# Side-chain swaps in a nanobody against a Vulcanisaeta phosphoribosyltransferase

The target, a phosphoribosyltransferase from Vulcanisaeta: MADYHRYKWEDIERGVLKLVQDVVKSGYQPDVLIGISKGGVVIASLMSDMLGVPADLMQLSHWGFGKAKDDVVIKYGPSIDVKNLSVLLIDDVSDTGMTLNTAKEILIRLGAKEVKTAVLDYKAMSSKYVPDYYAYKWINWVYIIYPWESFETFKNVGINDARVIFTKHELIKMQELMRP

The starting nanobody: EVQLVESGGGVVQPGRSLRLSCAASGFTISNYSMHWVRQAPGKGLEWIGNIVGEEYKNYNPSLKSLVTISRDDSTNTLYLQMNSLRAEDTAIYYCARGIPAVEGYPGGIEDIQSWGKGTLVTVSS

Residues are numbered sequentially along each chain, not by an antibody scheme. The site joined two stretches of the target: Asp3 to Arg14, ending in a helix, and the strand and loop residues from Ala135 to Val142.

The starting nanobody met this surface mainly through its third binding loop, CDR3. Its Ala101 and Glu103 formed backbone-to-backbone hydrogen bonds with target Ile139 and Lys137, respectively, while its Pro100, Val102, Tyr105 and Pro106 supplied packing. In CDR1, Asn31 hydrogen-bonded to target Asn140.

All structures and outcomes came from computing and comparing predicted interfaces, not from measurement. Each variant was made from the best nanobody so far, called the parent.

## 1. Positions 99 and 104

Swapping isoleucine 99 to valine and glycine 104 to arginine gave a poorer predicted binder. In the parent, Ile99 had only grazed target His5, and Gly104 had grazed target Ala135 and Tyr136. The variant could not be placed reliably, and such light contacts did not explain the loss.

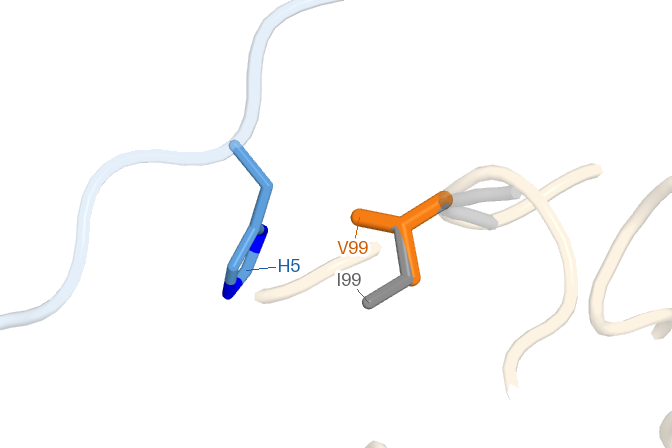
Isoleucine 99 to valine near target His5, overlaid on the parent's pose, with the old side chain gray, the new orange and the target blue. Only one of the repeated predictions is pictured each time, with dashes for its possible hydrogen bonds; the discussion ignores those that don't recur across predictions.

## 2. Positions 31 and 104

Asparagine 31 to serine with glycine 104 to methionine made a far poorer predicted binder. No dependable complex emerged. Serine may have been too short to keep the hydrogen bond to target Asn140, or methionine too bulky beside target Tyr136.

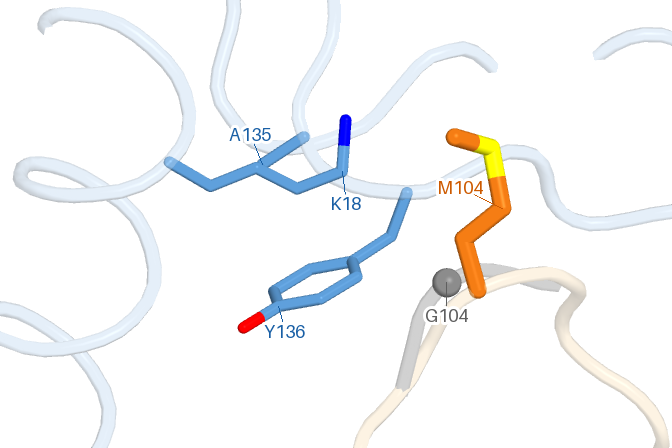
Glycine 104 to methionine, with target Lys18, Ala135 and Tyr136.

## 3. Positions 104 and 106

With glycine 104 to leucine and proline 106 to leucine, the nanobody was a much poorer predicted binder. Its Pro106 had rested against target Arg14, but the leucines' positions were uncertain. Glycine permits unusual backbone angles and proline restricts them, so replacing both may have reshaped the loop.

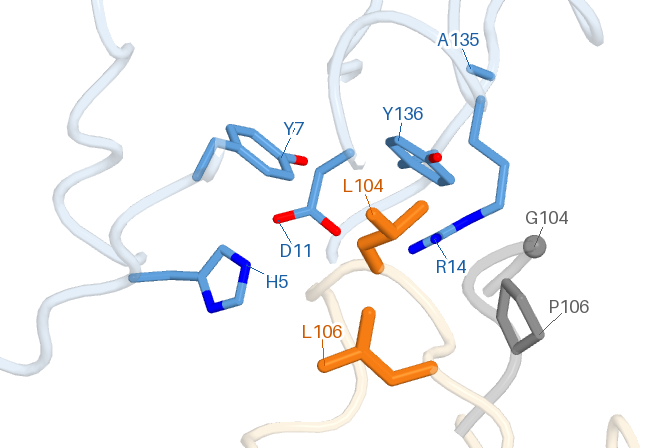
Glycine 104 and proline 106 to leucine, overlaid on the parent's pose near target Arg14, Ala135 and Tyr136.

## 4. Positions 100 and 101

Proline 100 to valine and alanine 101 to serine produced a far poorer predicted binder, with no clear placement. The original residues had packed against target Val142 and Ile139, respectively. A looser backbone or a polar hydroxyl may have suited this hydrophobic patch badly.

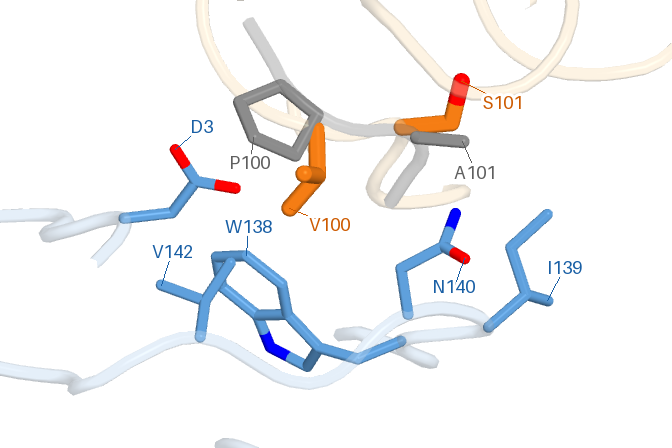
Proline 100 to valine and alanine 101 to serine, with target Trp138, Ile139 and Val142.

## 5. Positions 99 and 106

Changing isoleucine 99 to serine and proline 106 to tyrosine left a much poorer predicted binder. The parent's contacts with target His5 and Arg14 could not be followed into this uncertain complex. Losing proline's constraint was again a possible cause. The starting design remained the parent.

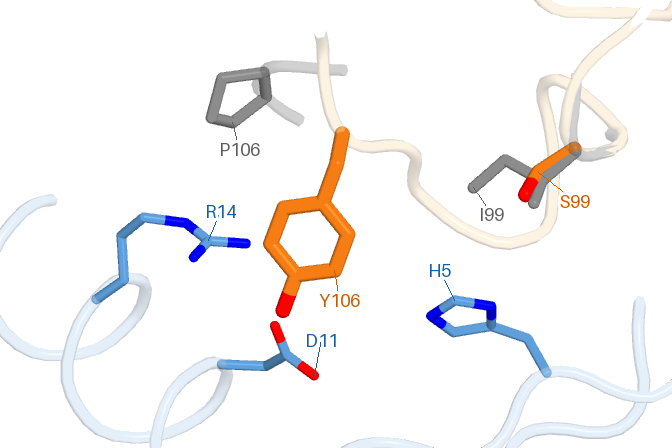
Proline 106 to tyrosine and isoleucine 99 to serine, overlaid on the parent's pose near target His5, Asp11 and Arg14.

## 6. Positions 29, 105, 107 and 111

This variant combined isoleucine 29 to leucine, tyrosine 105 to phenylalanine, glycine 107 to proline and aspartate 111 to tyrosine. It was a better predicted binder and became the parent.

Binder Asp111 had made no steady contact, whereas Tyr111 packed against target His5 and Asp11 and hydrogen-bonded to the latter. A neutral hydrogen-bond donor plausibly suited that acidic residue better than another carboxylate. The ring at 105 kept target Tyr136 as a partner and traded Tyr7 for His5. Positions 29 and 107 had no lasting target contact before or after.

Elsewhere, binder Tyr32 gained a hydrogen bond to target Asp3, and binder Pro100 and Pro106 gained packing against target Trp138 and Tyr136, respectively. No single swap could be credited.

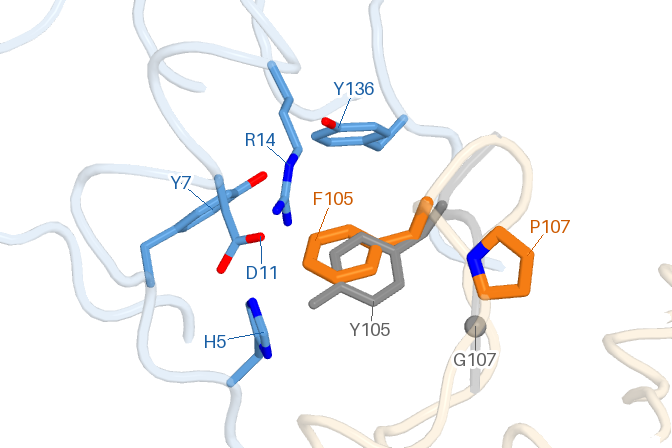
Tyrosine 105 to phenylalanine and glycine 107 to proline, with target His5, Tyr7 and Tyr136.

## 7. Positions 31, 32, 101 and 103

Asparagine 31 to serine, tyrosine 32 to arginine, alanine 101 to methionine and glutamate 103 to tryptophan yielded a far poorer predicted binder. All four original residues had hydrogen-bonded to the target. The new arrangement was unresolved, but bulk at 101 and 103 may have hindered backbone pairing.

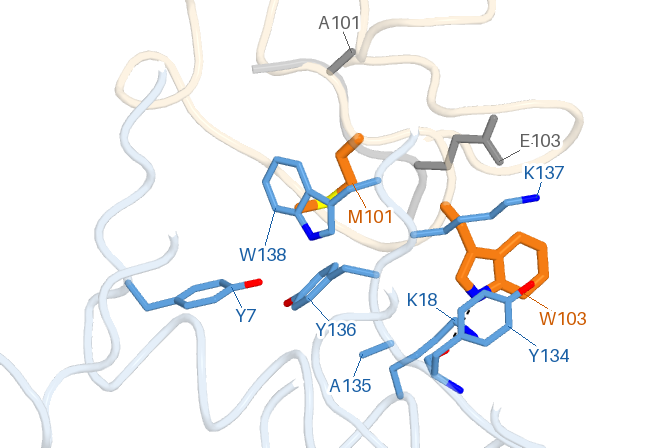
Glutamate 103 to tryptophan and alanine 101 to methionine, with target Tyr136, Lys137 and Trp138.

## 8. Positions 31, 100, 105 and 111

Together, asparagine 31 to serine, proline 100 to leucine, phenylalanine 105 to aspartate and tyrosine 111 to arginine made a much poorer predicted binder. No trustworthy placement was found. Two rings that had lain against target His5 became charged groups, which are generally costly to bury and may have contributed.

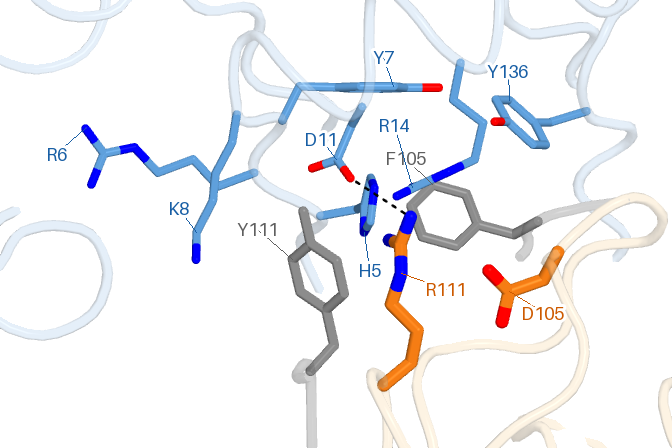
Tyrosine 111 to arginine and phenylalanine 105 to aspartate, with target His5, Asp11 and Tyr136.

## 9. Positions 53 and 107

Glycine 53 to leucine, with proline 107 back to glycine, gave a better predicted binder, and both swaps were carried forward. In CDR2, Leu53 reached target Ile139, adding hydrophobic packing that glycine had not offered.

Position 107 still had no steady partner, but contacts around it shifted. Binder Phe105 gained target Trp138, binder Pro106 moved from target Tyr136 to Arg14, and binder Tyr111 hydrogen-bonded to that arginine. Binder Glu110 lost both a salt bridge to target Arg14 and an unfavorable approach to target Asp11. Either the new packing or a more flexible CDR3 could have helped.

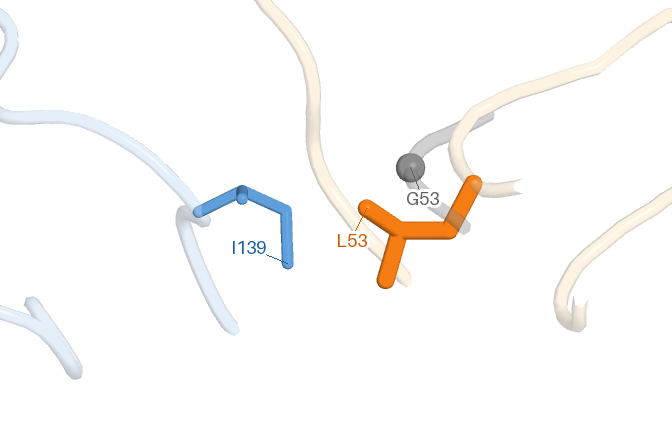
Glycine 53 to leucine, with target Ile139.

## 10. Positions 105 and 110

Phenylalanine 105 to isoleucine plus glutamate 110 to aspartate resulted in a far poorer predicted binder. The ring had touched target His5, Tyr7, Asp11, Tyr136 and Trp138, bridging both stretches of the site. Isoleucine kept only Tyr136, and binder Pro100 also lost target Trp138. Binder Glu110 had merely brushed target Lys8, and Asp110 had no steady partner, so the missing ring was the likelier, though unproven, cause.

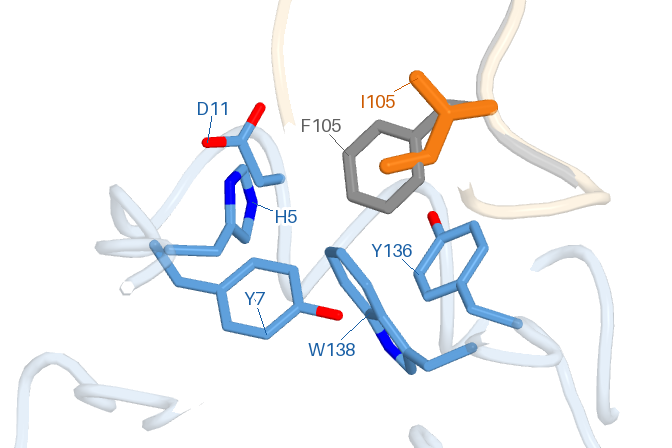
Phenylalanine 105 to isoleucine, with target His5, Tyr7, Asp11, Tyr136 and Trp138.

## 11. Positions 100, 101, 103 and 106

Swapping proline 100 to valine, alanine 101 to tyrosine, glutamate 103 to phenylalanine and proline 106 to tyrosine gave a much poorer predicted binder of uncertain orientation. Removing two prolines while adding three aromatic rings may have spoiled the loop's fit along target Lys137 to Ile139.

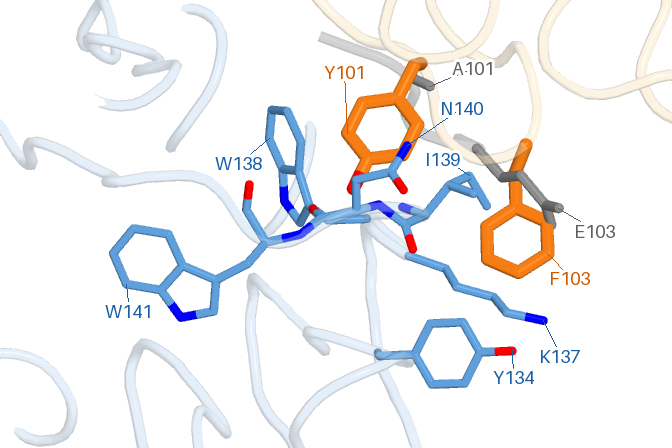
Glutamate 103 to phenylalanine and alanine 101 to tyrosine, overlaid on the parent's pose near target Lys137, Trp138 and Ile139.

## 12. Positions 31 and 53

With asparagine 31 to arginine and leucine 53 to threonine, the variant was a better predicted binder and replaced the parent. Binder Arg31 packed against target Asn140 instead of hydrogen-bonding to it, and formed a salt bridge with target Asp3. Binder Thr53 preserved the packing against target Ile139. The new charge pair was a plausible reason for the gain, although neither swap was tested alone.

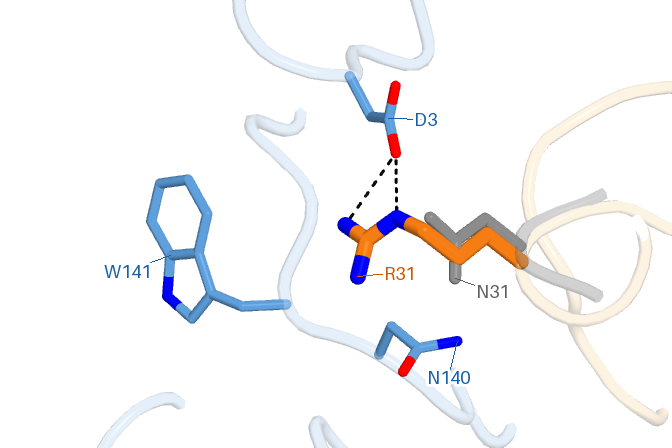
Asparagine 31 to arginine, with target Asp3, Asn140 and Trp141.

## 13. Positions 53 and 100

Threonine 53 to tryptophan and proline 100 to leucine made a poorer predicted binder. Tryptophan still reached target Ile139, but leucine met target Asp3 and Tyr4 in place of Trp138 and Val142. The binder also lost the hydrogen bonds from its Tyr32 and Ala101, and the packing of its Ile99 against target His5. This suggested that proline had helped align the interface.

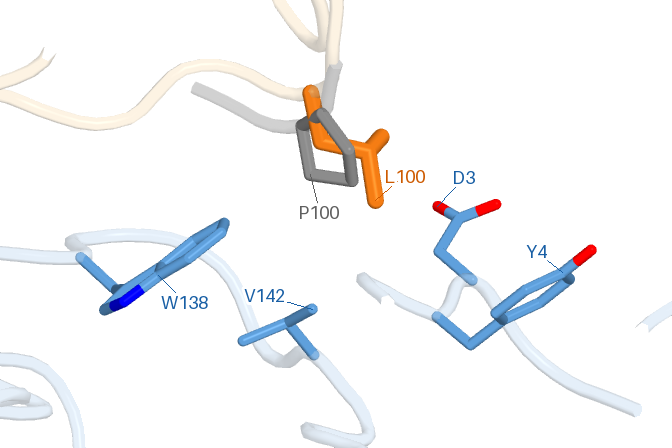
Proline 100 to leucine, with target Asp3, Tyr4, Trp138 and Val142.

## 14. Positions 30 and 111

Serine 30 to isoleucine with tyrosine 111 to valine produced a far poorer predicted binder. Position 30 only skimmed target Asn140 either way. Valine, short and lacking a hydroxyl, lost tyrosine's hydrogen bonds to target Asp11 and Arg14, probably the greater cost. Binder Pro106 also took over target His5, Tyr7 and Tyr136 from binder Phe105, suggesting that the loop had slipped.

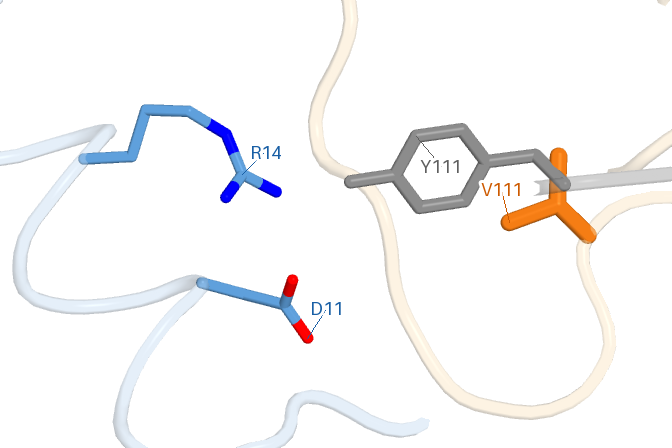
Tyrosine 111 to valine, with target Asp11 and Arg14.

## 15. Positions 32, 100, 101 and 111

The variant carrying tyrosine 32 to phenylalanine, proline 100 to tyrosine, alanine 101 to valine and tyrosine 111 to glycine was a much poorer predicted binder. It lacked the side-chain groups that had hydrogen-bonded to target Asp3, Asp11 and Arg14. With no reliable structure, that loss could not be separated from the added bulk at 100 and 101.

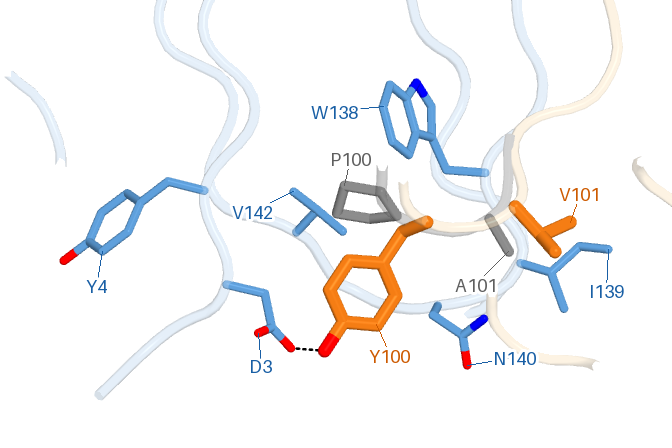
Proline 100 to tyrosine and alanine 101 to valine, with target Trp138, Ile139 and Val142.

## 16. Positions 100 and 102

Proline 100 to arginine and valine 102 to threonine left a far poorer predicted binder, with no settled position on the target. Both original side chains had packed against target Trp138, and valine against Tyr136 too. Charged or polar groups probably matched these aromatic surfaces less well.

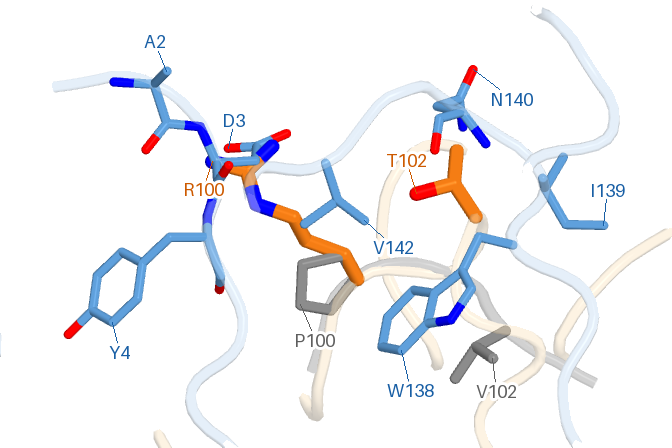
Proline 100 to arginine and valine 102 to threonine, overlaid on the parent's pose near target Asp3, Trp138 and Val142.

## 17. Positions 103 and 104

Changing glutamate 103 to aspartate and glycine 104 to proline gave a much poorer predicted binder whose contacts could not be trusted. Aspartate offered less chain to pack against target Lys137 and Ile139, and proline may have distorted the neighboring backbone pairing.

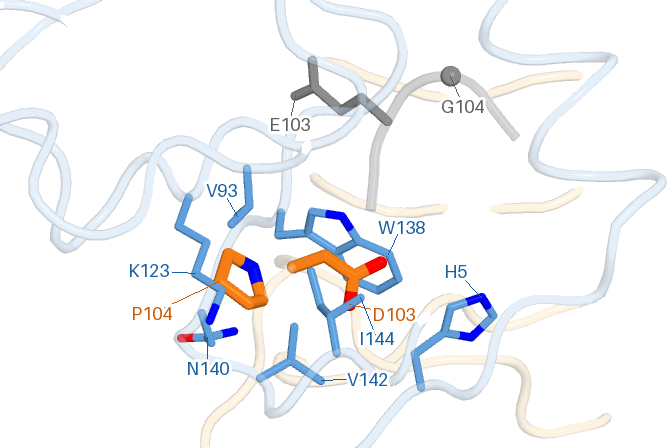
Glutamate 103 to aspartate and glycine 104 to proline, with target His5, Trp138, Asn140 and Val142.

## The resulting design

Variant 12 was the best overall, a far better predicted binder than the start, with a confidently modelled interface. It carried the new residues Leu29, Arg31, Thr53, Phe105 and Tyr111.

Its sequence: EVQLVESGGGVVQPGRSLRLSCAASGFTLSRYSMHWVRQAPGKGLEWIGNIVTEEYKNYNPSLKSLVTISRDDSTNTLYLQMNSLRAEDTAIYYCARGIPAVEGFPGGIEYIQSWGKGTLVTVSS

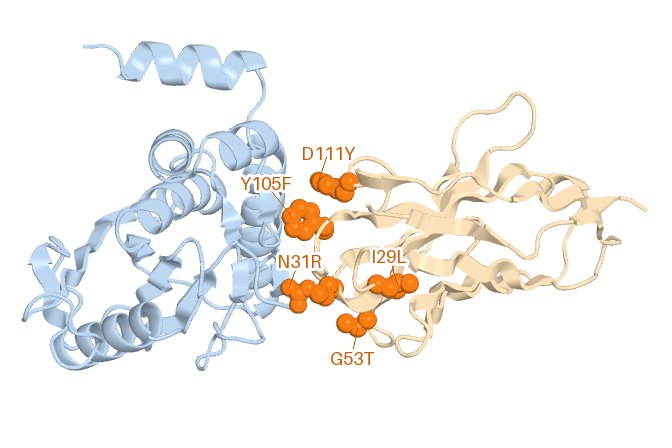
The whole final complex, with the target pale blue, the binder pale orange and side chains that differ from the start as orange spheres.

## What the predictions favored

Because swaps always came in groups, these preferences are inferences. The predictions favored a CDR3 whose backbone paired with target Lys137 and Ile139, with compact, nonpolar Pro100, Ala101 and Val102 followed by Glu103, a flexible Gly104 and, farther along, Pro106. Two binder rings carried much of the remaining interface: Phe105 spanned the target's aromatic residues, and Tyr111 hydrogen-bonded to target Asp11 and Arg14.

Outside CDR3, the favored binder offered target Asp3 a long positive side chain at 31 and a tyrosine hydroxyl at 32, and had a side chain at 53 to pack against target Ile139. The changes to avoid were replacing Pro100, Gly104 or Pro106, adding bulk at 101 or 103, making 101 or 102 polar, and removing the ring at 105 or 111.